# Study Questions: A Minibinder for a Bacterial FHA Domain-Containing Protein

The target is an FHA domain-containing protein from Bacteria, and the binder is a 74-residue minibinder.

Target sequence: MRALLLSLLIRQHMALQEKFNAKYPHAWLVWEAGAWNVPEEQNVAATRLPMMDLRDCLPAGDALCFELMGVADRGPLKLGRASHNTFVVNDATVSREQFALHPTPDGGWKVERLAQSRPVTVNGEALEAEQPRLLRTGDELKVGDVRLTFHDAPSFHARIGRIAAQVLAQAAAPPPPQR

Starting binder sequence: MSKEEQLKALLEIFSIELEDLKDFLDKVDSIDWKNLSDDEGDYAIDYIKYVLKIHINNLIEVLEDIIDFIEEEQ

Computed backbone of the complex, before any changes:
């Protein structure tokens, strides 16, 4: 699994500084913070399970960042709810096999819809079957209630760096007033 | 930033990630397994595996940063 917490990446940027960009020279897909719909299978009664909120196991308001790296077998990177996908998005509104990501020869990425029953949108525009779409940095993929943001490497570095700078600025400021 | 400050920052990240893993394990220890149906128990196990993989992989990533840093100092 090639998934890293956004909070870890921010802290790494603060510690590694200029080495951070060299460590992560690839594109990313960010599963944005938001509602998490625990999967309901026909044989699973989710309403009686212990409340294991993903936010409780990940820092509050955290995101999960998927590394988009070429793999040795050169197959597409699949995303879906099922555990056999390259990227597992365990949300009930996501199909078991939702979409595939294909590297392009020039180092870019195309998204291809796999599931017929649940749409994938790119910036609000529905992705048609059999028509892979080239992703541009900042594109938002939406599947059900899940939002995913595509970043090329420079865009991702800028996003992490901006947040790291905000964290450092807050650490230098006086504590906020309390109730 | 000095080399000593960078190592201290990496160790701090490791400590934070380790505490997050410990907090998750405490939540797992609080699960009342005997009051779960077989289906609920199977789901809870799959969920625990998923979240553990995330925590462990992130902890490994930071540990590799620390090892690389130490090896560069030699």
């Amino acid at each position: 699994m090639r998934a890293l917490l956004l909070s870890l990446l921010i802290r790494q940027h603060m510690a590694l500084q200029e080495k951070f960009n060299a460590k992560y020279p690839h594109a990313w897909l960010v599963w944005e913070a938001g509602a998490w719909n625990v999967p309901e299978e026909q044989n699973v009664a989710a309403t009686r399970l212990p409340m294991m909120d993903l936010r409780d196991c990940l820092p509050a308001g955290d995101a999960l960042c998927f590394e988009l790296m070429g793999v040795a077998d050169r197959g597409p990177l699949k995303l879906g709810r099922a555990s056999h996908n390259t990227f597992v998005v365990n949300d009930a509104t996501v199909s078991r096999e939702q979409f595939a990501l294909h590297p392009t020869p020039d180092g870019g990425w195309k998204v291809e819809r796999l599931a017929q029953s649940r749409p994938v949108t790119v910036n609000g525009e529905a992705l048609e079957a059999e028509q892979p779409r080239l992703l541009r940095t900042g594109d938002e993929l939406k599947v059900g209630d899940v939002r995913l943001t595509f970043h090329d490497a420079p865009s991702f570095h800028a996003r992490i760096g901006r947040i790291a700078a905000q964290v450092l600025a807050q650490a230098a400021a006086p504590p906020p007033p309390q109730r | 930033m000095s080399k000593e400050e960078q190592l201290k920052a990496l160790l701090e990240i490791f400590s934070i990630e380790l505490e997050d893993l410990k907090d998750f394990l405490d939540k797992v220890d609080s699960i009342d397994w005997k009051n779960l149906s077989d289906d609920e128990g199977d789901y809870a196990i799959d969920y625990i595996k998923y979240v553990l993989k995330i925590h462990i992989n992130n902890l490994i990533e930071v540990l590799e940063d620390i090892i690389d840093f130490i090896e560069e100092e030699q």

Every structure, contact, gain, loss and neutral effect described here is a computational estimate, not a measurement, and whether any of these designs really binds is unknown.

1. Tyr50 sits on the binder's second helix, where it packs on the target's Val88 and Asn90 and hydrogen-bonds to the backbone of Val88. Rank p.Tyr50Leu against the current lead, which here is the starting design: which binds the target more strongly? The mutant is predicted to bind more strongly, by a clear margin, and it becomes the current lead. Leu50 still packs on the target's Val88 and Asn90 but gives up the hydrogen bond. Nearby, the binder's Tyr47 now reaches the target's Asn90 and Glu61 packs on Lys23, while Tyr43 lets go of Val44. A likely reading is that a purely nonpolar side chain suits the surface of Val88 well enough for the hydrogen bond to be dispensable.

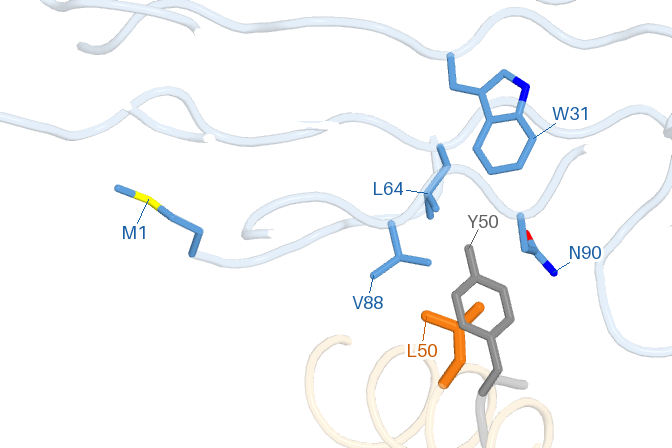
Close-up of p.Tyr50Leu, with the old side chain in gray, the new one in orange and the target's Met1, Trp31, Leu64, Val88 and Asn90 in blue. Here and below, any dashes link polar atoms that lie close in one sampled model; the text follows the consensus of the predictions, so the two can differ.

2. Two edits arrive together: p.Met1Gln, at the binder's first residue, and p.Ala44Thr, on helix 2. Met1 only grazes the target's Met14 and Gln17, and Ala44 has no lasting contact with the target. After this double edit, is binding to the target going down? Yes, it is predicted to go down, and by a large amount, so the current lead stays as it was. The model no longer settles on a trustworthy placement for the binder, which leaves no new contacts to interpret. Such light contacts in the lead don't explain so large a drop, and nothing here separates the two edits.

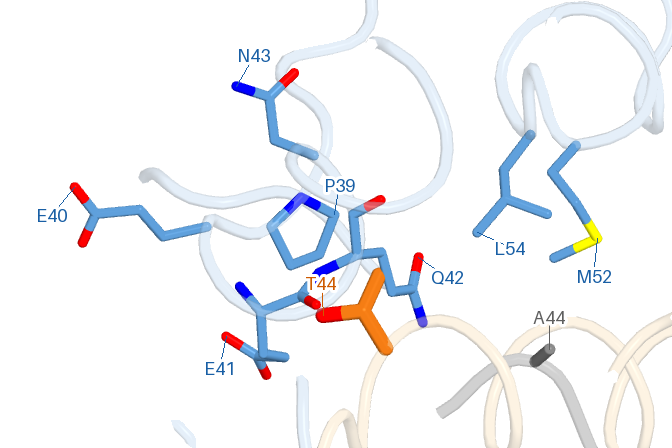
Close-up of p.Ala44Thr, laid onto the earlier design's pose, with the target's Pro39, Glu40, Glu41, Gln42, Asn43, Met52 and Leu54.

3. The next mutant combines p.Gln6Tyr on helix 1 with p.Tyr47Ile on helix 2. Gln6 lightly brushes the target's Ala15 and Gln17. Tyr47 does much more: it packs on the target's Trp36, Leu54 and Asn90 and hydrogen-bonds to the backbone of Leu54. Is the pair harmful or helpful to the complex with the target? Harmful, according to the prediction, and the current lead is kept. Tyr6 gains packing on the target's Ala15 and Leu16, but Ile47 is left with Met52 alone. Elsewhere, Tyr43 picks up Leu49, while Leu50 loses Asn90 and Val62 loses Leu8. The smaller, non-aromatic Ile47 may cover too little of the target, though the edits were not tested apart.

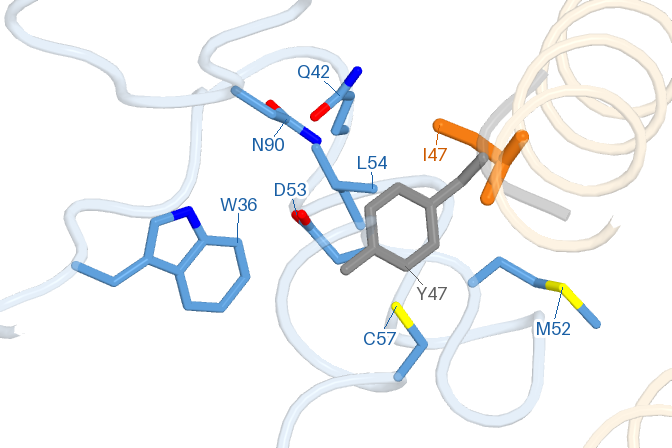
Close-up of p.Tyr47Ile, with the target's Trp36, Gln42, Met52, Asp53, Leu54, Cys57 and Asn90.

4. Now take p.Ile31Leu, in the loop between the helices, together with p.Glu64Leu on helix 2. Ile31 packs on the target's Met52, whereas Glu64 has no steady partner on the target. If the budget covers only variants that improve binding, does this mutant qualify? It doesn't; binding is predicted to go down, and the current lead is unchanged. Neither new leucine holds a steady contact with the target. The binder's Tyr47 also loses the target's Trp36 and Asn90, and Leu50 loses Asn90. Isoleucine and leucine are so alike in size and polarity that the contacts show what is lost without really explaining why, and the share of each edit is unknown.

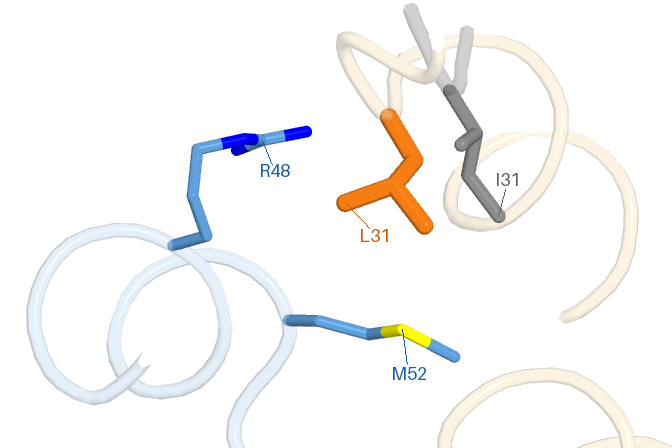
Close-up of p.Ile31Leu, with the target's Arg48 and Met52.

5. Back to position 47, this time alone. In the current lead, Tyr47 packs on the target's Trp36, Leu54 and Asn90 and hydrogen-bonds to the backbone of Leu54. Could p.Tyr47Phe weaken the interaction with the target? Unlikely; it is predicted to strengthen it clearly, and this mutant becomes the current lead. Phe47 packs on the target's Met51, Met52, Asp53 and Leu54, without the old hydrogen bond. Other binder residues gain too: Ile13 packs on the target's Leu8, Lys27 packs on Met51, and Asn57 hydrogen-bonds to the backbone of Met1. Phenylalanine is tyrosine without the hydroxyl, so the polar group seems unnecessary beside this largely nonpolar patch.

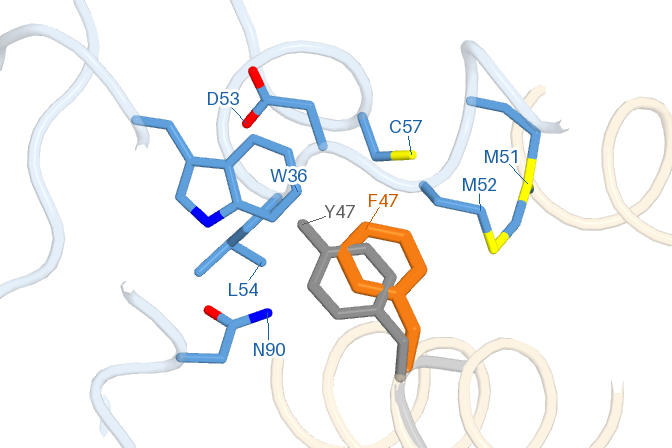
Close-up of p.Tyr47Phe, with the target's Trp36, Met51, Met52, Asp53, Leu54, Cys57 and Asn90.

6. Asp20, on helix 1, comes only just within reach of the target's Pro59. Does p.Asp20Tyr compromise binding? It doesn't; the model expects clearly stronger binding, and the edit is carried forward in a new current lead. Tyr20 packs on the target's Leu5 and Pro59. The one loss noted elsewhere is the binder's Asp65 no longer packing on the target's Lys23. The probable reason is that a large aromatic ring offers nonpolar surface to a leucine and a proline, where a small charged side chain offers almost none.

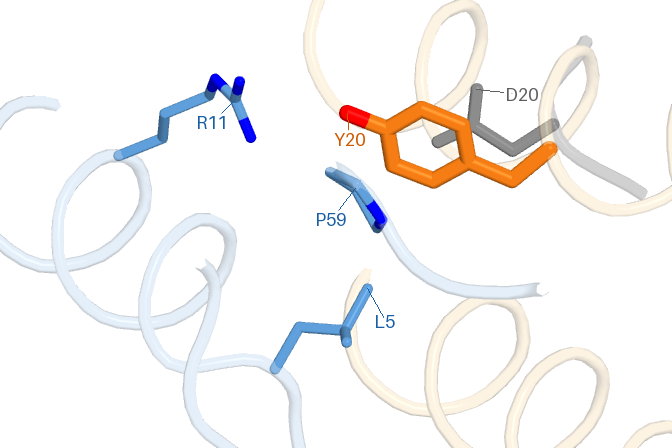
Close-up of p.Asp20Tyr, with the target's Leu5, Arg11 and Pro59.

7. Two nonpolar residues are exchanged for two others: p.Ile13Val on helix 1 and p.Val51Leu on helix 2. Ile13 packs on the target's Leu8 and Arg11, and Val51 packs on Cys57. Rank the double mutant against the current lead: which binds the target more strongly? The current lead is predicted to bind more strongly, so it stays. Val13 keeps Arg11 but loses Leu8. Leu51 keeps Cys57 and adds Leu54, while the binder's Phe47 loses Cys57 and Asp65 regains packing on Lys23. The shorter valine may simply cover less of the target at position 13, but the change at position 51 could be responsible as well.

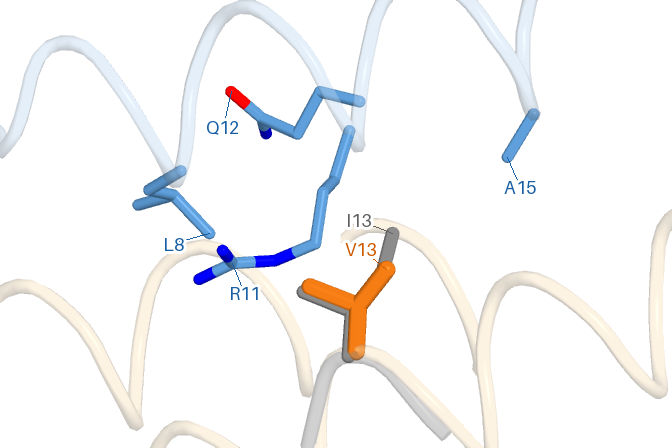
Close-up of p.Ile13Val, with the target's Leu8, Arg11, Gln12 and Ala15.

8. Position 13 returns, now as a single edit that adds charge. Ile13 still packs on the target's Leu8 and Arg11. After p.Ile13Asp, is binding to the target going down? Yes, the prediction is a clear drop, and the current lead holds its place. This happens even though Asp13 forms a salt bridge with the target's Arg11 as well as packing on it. There are further gains: the binder's Gln6 hydrogen-bonds to the backbone of Ala15, Glu17 forms a salt bridge with Arg11, and Ala44 packs on Leu49. What disappears is the contact with Leu8. It seems that the added charge pairing does not repay the loss of nonpolar surface here.

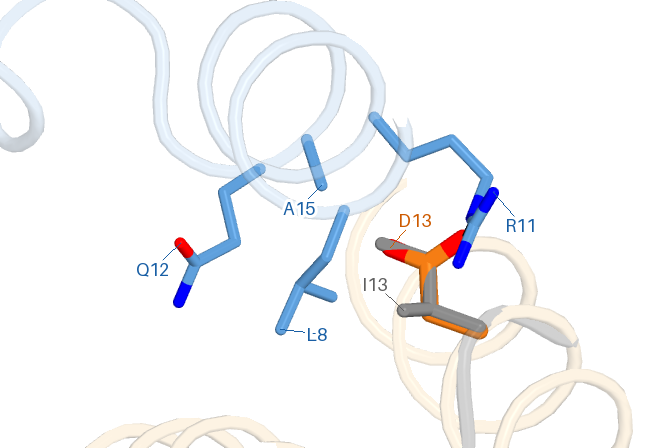
Close-up of p.Ile13Asp, with the target's Leu8, Arg11, Gln12 and Ala15.

9. Asn35 lies in the loop and touches the target's Arg48 only lightly. Is p.Asn35Asp harmful or helpful to the complex with the target? Neither; it is predicted to be roughly neutral, and the current lead does not change. The backbone of Asp35 hydrogen-bonds to the target's Arg48, and the binder's Asp65 again packs on Lys23. A negative charge near an arginine looks promising, yet the model shows no salt bridge from the new side chain, which may be why so little changes.

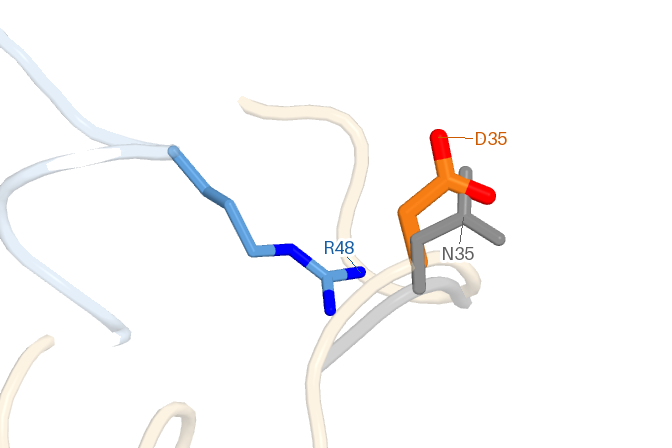
Close-up of p.Asn35Asp, with the target's Arg48.

10. Ala44, on helix 2, now sits at the edge of contact with the target's Leu49 and Met52. With funds only for variants that improve binding, would p.Ala44Phe qualify? It wouldn't; predicted binding is flat, and the current lead remains. Phe44 does pack on the target's Ala45, Leu49 and Met52, while the binder's Lys27 loses Met51. The large ring is evidently accommodated in the model, but its extra nonpolar contact brings no predicted gain, perhaps because it is partly offset by that loss.

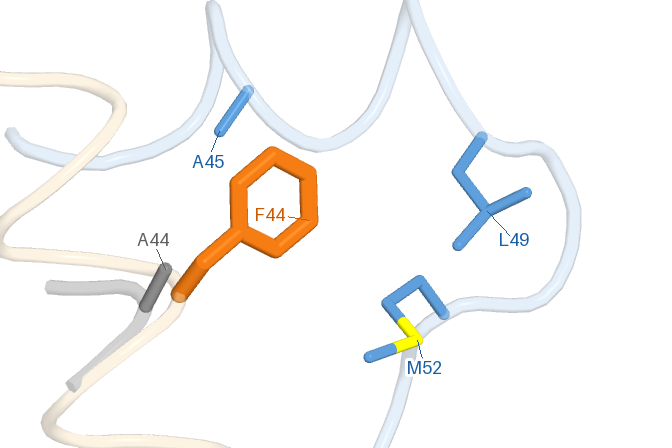
Close-up of p.Ala44Phe, with the target's Ala45, Leu49 and Met52.

11. Ser37 is another loop residue that barely meets the target's Arg48. Could p.Ser37Arg weaken the interaction with the target? Unlikely; binding is expected to stay similar, and the current lead is kept. Arg37 has no steady contact with the target at all. Two positively charged arginines have no reason to attract each other, and the contact given up was slight to begin with.

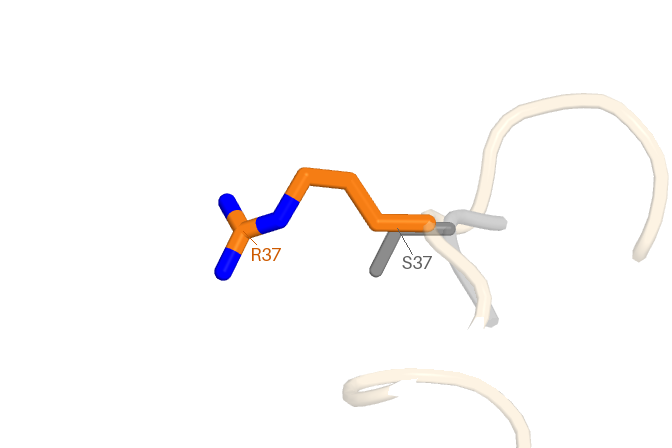
Close-up of p.Ser37Arg, where no target residue is close enough to be drawn.

12. Two helix 2 positions change together: p.Phe47Leu and p.Glu61Asn. Phe47 packs on the target's Met52, Asp53, Leu54 and Cys57. Glu61 forms salt bridges with the target's Arg2 and Lys23, packs on Leu4, Lys23 and Tyr24, and hydrogen-bonds to Tyr24. Does the pair compromise binding? No; it is predicted to strengthen binding clearly, and the double mutant becomes the current lead. Leu47 keeps Asp53 and Leu54. Asn61 packs on Leu4 and hydrogen-bonds to Gln12 and Tyr24. Elsewhere, the binder's Ile13 gains Gln12, Glu40 gains Val44, and Asn57 trades its hydrogen bond to the backbone of Met1 for one to the backbone of Ala3. The neutral amide of Asn61 can apparently serve this polar corner without salt bridges, but the gain cannot be assigned to either edit.

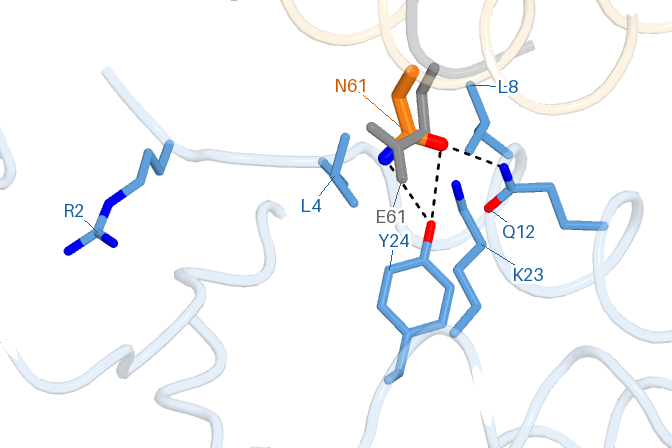
Close-up of p.Glu61Asn, with the target's Arg2, Leu4, Leu8, Gln12, Lys23 and Tyr24.

13. Asn57, on helix 2, hydrogen-bonds to the backbone of the target's Ala3. Rank p.Asn57Asp against the current lead: which binds the target more strongly? Neither; they are predicted to be equivalent, and the lead stays. Asp57 loses that hydrogen bond and packs on the target's Arg2 instead. The binder's Ile13 loses Gln12, and both Leu50 and Ile54 lose Met1. A negative charge beside Arg2 may make up for some of these losses.

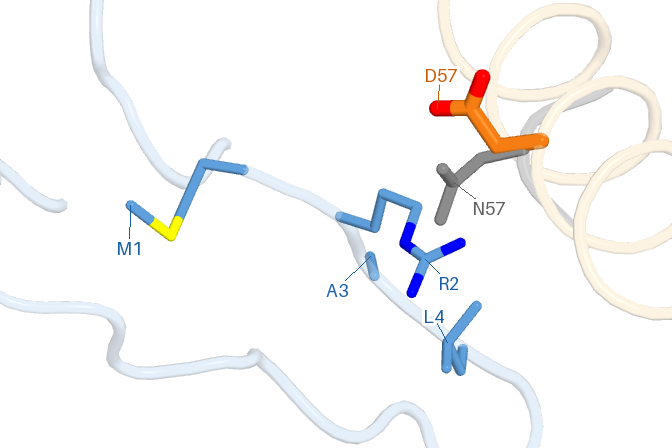
Close-up of p.Asn57Asp, with the target's Met1, Arg2, Ala3 and Leu4.

14. Ala44 is edited once more, from a lead in which it only skims the target's Leu49. After p.Ala44Gln, is binding to the target going down? No, it is predicted to stay level, and the current lead is retained. Gln44 packs on the target's Met51 and Met52 and hydrogen-bonds to the backbone of Met52. The binder's Glu40 and Tyr43 both gain Met51, but Lys27 loses Met51, Glu40 loses Val44 and Tyr43 loses Gln42. The new contacts may be balanced by those given up around them.

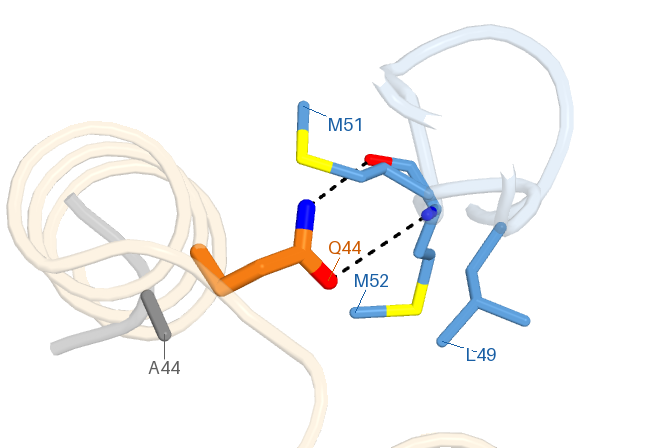
Close-up of p.Ala44Gln, with the target's Leu49, Met51 and Met52.

15. Glu40, on helix 2, packs on the target's Val44 and forms a salt bridge with Arg48. Is p.Glu40Asp harmful or helpful to the complex with the target? Neither; the prediction is roughly neutral, and the lead does not move. Asp40 packs on the target's Ala45, and the salt bridge is gone. Aspartate has the same charge on a shorter side chain, which may be why it misses Arg48. The flat result suggests that this salt bridge adds little.

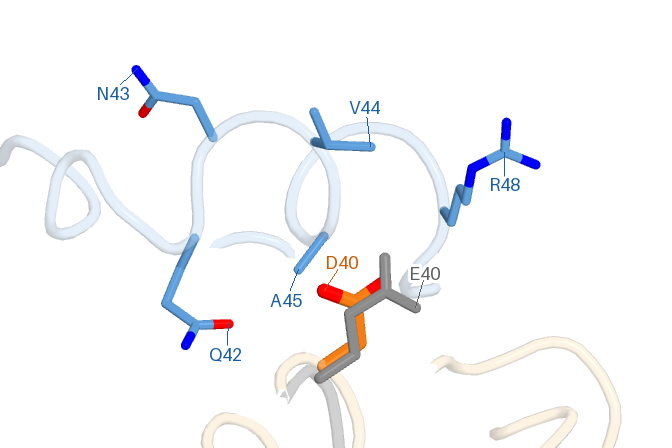
Close-up of p.Glu40Asp, with the target's Gln42, Asn43, Val44, Ala45 and Arg48.

16. This mutant pairs p.Asp26Asn on helix 1 with p.Tyr43Glu on helix 2. Asp26 has no steady contact with the target, while Tyr43 packs on Pro39, Gln42 and Leu49. Would it earn a place on a list reserved for improved binders? It wouldn't; predicted binding is flat, and the current lead stands. Asn26 still touches nothing steadily, and Glu43 packs only on the target's Met51. The binder's Ile13 gains Leu8, but Lys27 loses Met51, Glu40 loses Val44 and Asp65 loses its packing on Lys23. So much lost contact with no predicted penalty is not explained by the contacts, unless this edge of the interface counts for little.

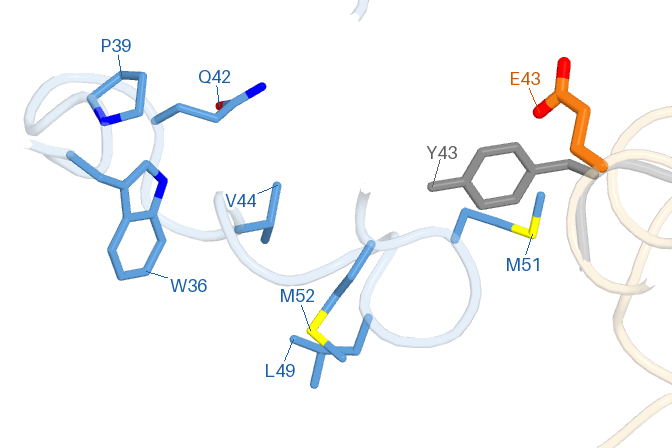
Close-up of p.Tyr43Glu, with the target's Trp36, Pro39, Gln42, Val44, Leu49, Met51 and Met52.

17. Lys27, on helix 1, packs on the target's Met51 and hydrogen-bonds to the backbone of Asp56. Could p.Lys27Arg weaken the interaction with the target? Unlikely; it is predicted to stay about the same, and the current lead is not replaced. Arg27 makes the same two contacts. Both side chains are long and positively charged, so one plausibly stands in for the other.

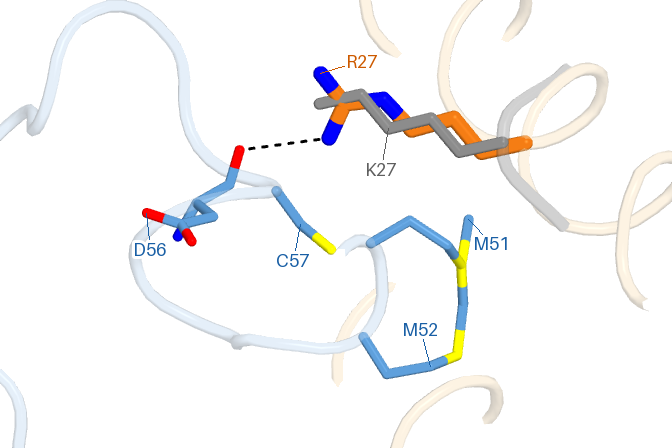
Close-up of p.Lys27Arg, with the target's Met51, Met52, Asp56 and Cys57.

The best design overall is therefore the double mutant from question 12. It carries p.Asp20Tyr, p.Tyr47Leu, p.Tyr50Leu and p.Glu61Asn relative to the start, and it is predicted to bind far better than the starting design.

Final binder sequence: MSKEEQLKALLEIFSIELEYLKDFLDKVDSIDWKNLSDDEGDYAIDLIKLVLKIHINNLINVLEDIIDFIEEEQ

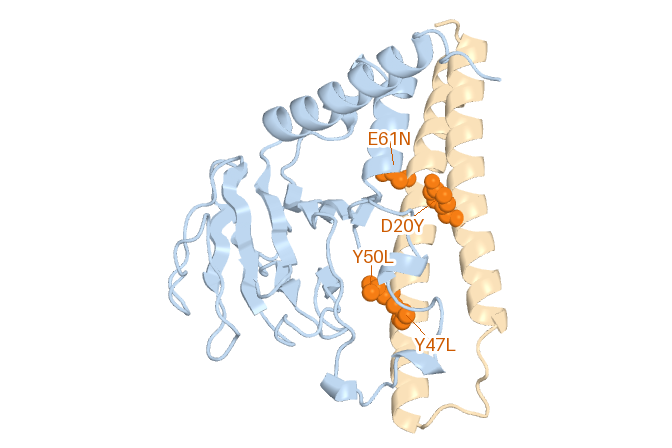
The whole final complex, with the target in pale blue, the binder in pale orange and the side chains that differ from the start shown as orange spheres.

What does this target want from a binder? The predictions favor a nonpolar centre with polar contacts around it. Position 13 wants a nonpolar side chain against the target's Leu8 and Arg11: aspartate is predicted to weaken binding despite its salt bridge, and valine does so in company with another edit. Position 20 favors a large aromatic over aspartate, to cover Leu5 and Pro59. Position 50 favors leucine over tyrosine beside Val88. Position 47 favors phenylalanine over tyrosine near Leu54; leucine also does well there and isoleucine poorly, but each was tried only with a second edit.

Polar side chains belong where the target offers partners. Asparagine at 61 meets Gln12 and Tyr24 in the best design, though its own contribution is unproven. Asn58 and Asp65 also make hydrogen bonds in the final model, but neither was tested. At 57, asparagine and aspartate look interchangeable, as do lysine and arginine at 27.

Positions 35, 37, 40 and 44 offer little predicted return for the edits tried alone, although threonine at 44 came with a collapse when paired with a change at residue 1. Above all, the predictions advise against trading nonpolar cover for charge at position 13, and against assuming that an added contact or salt bridge must mean stronger binding.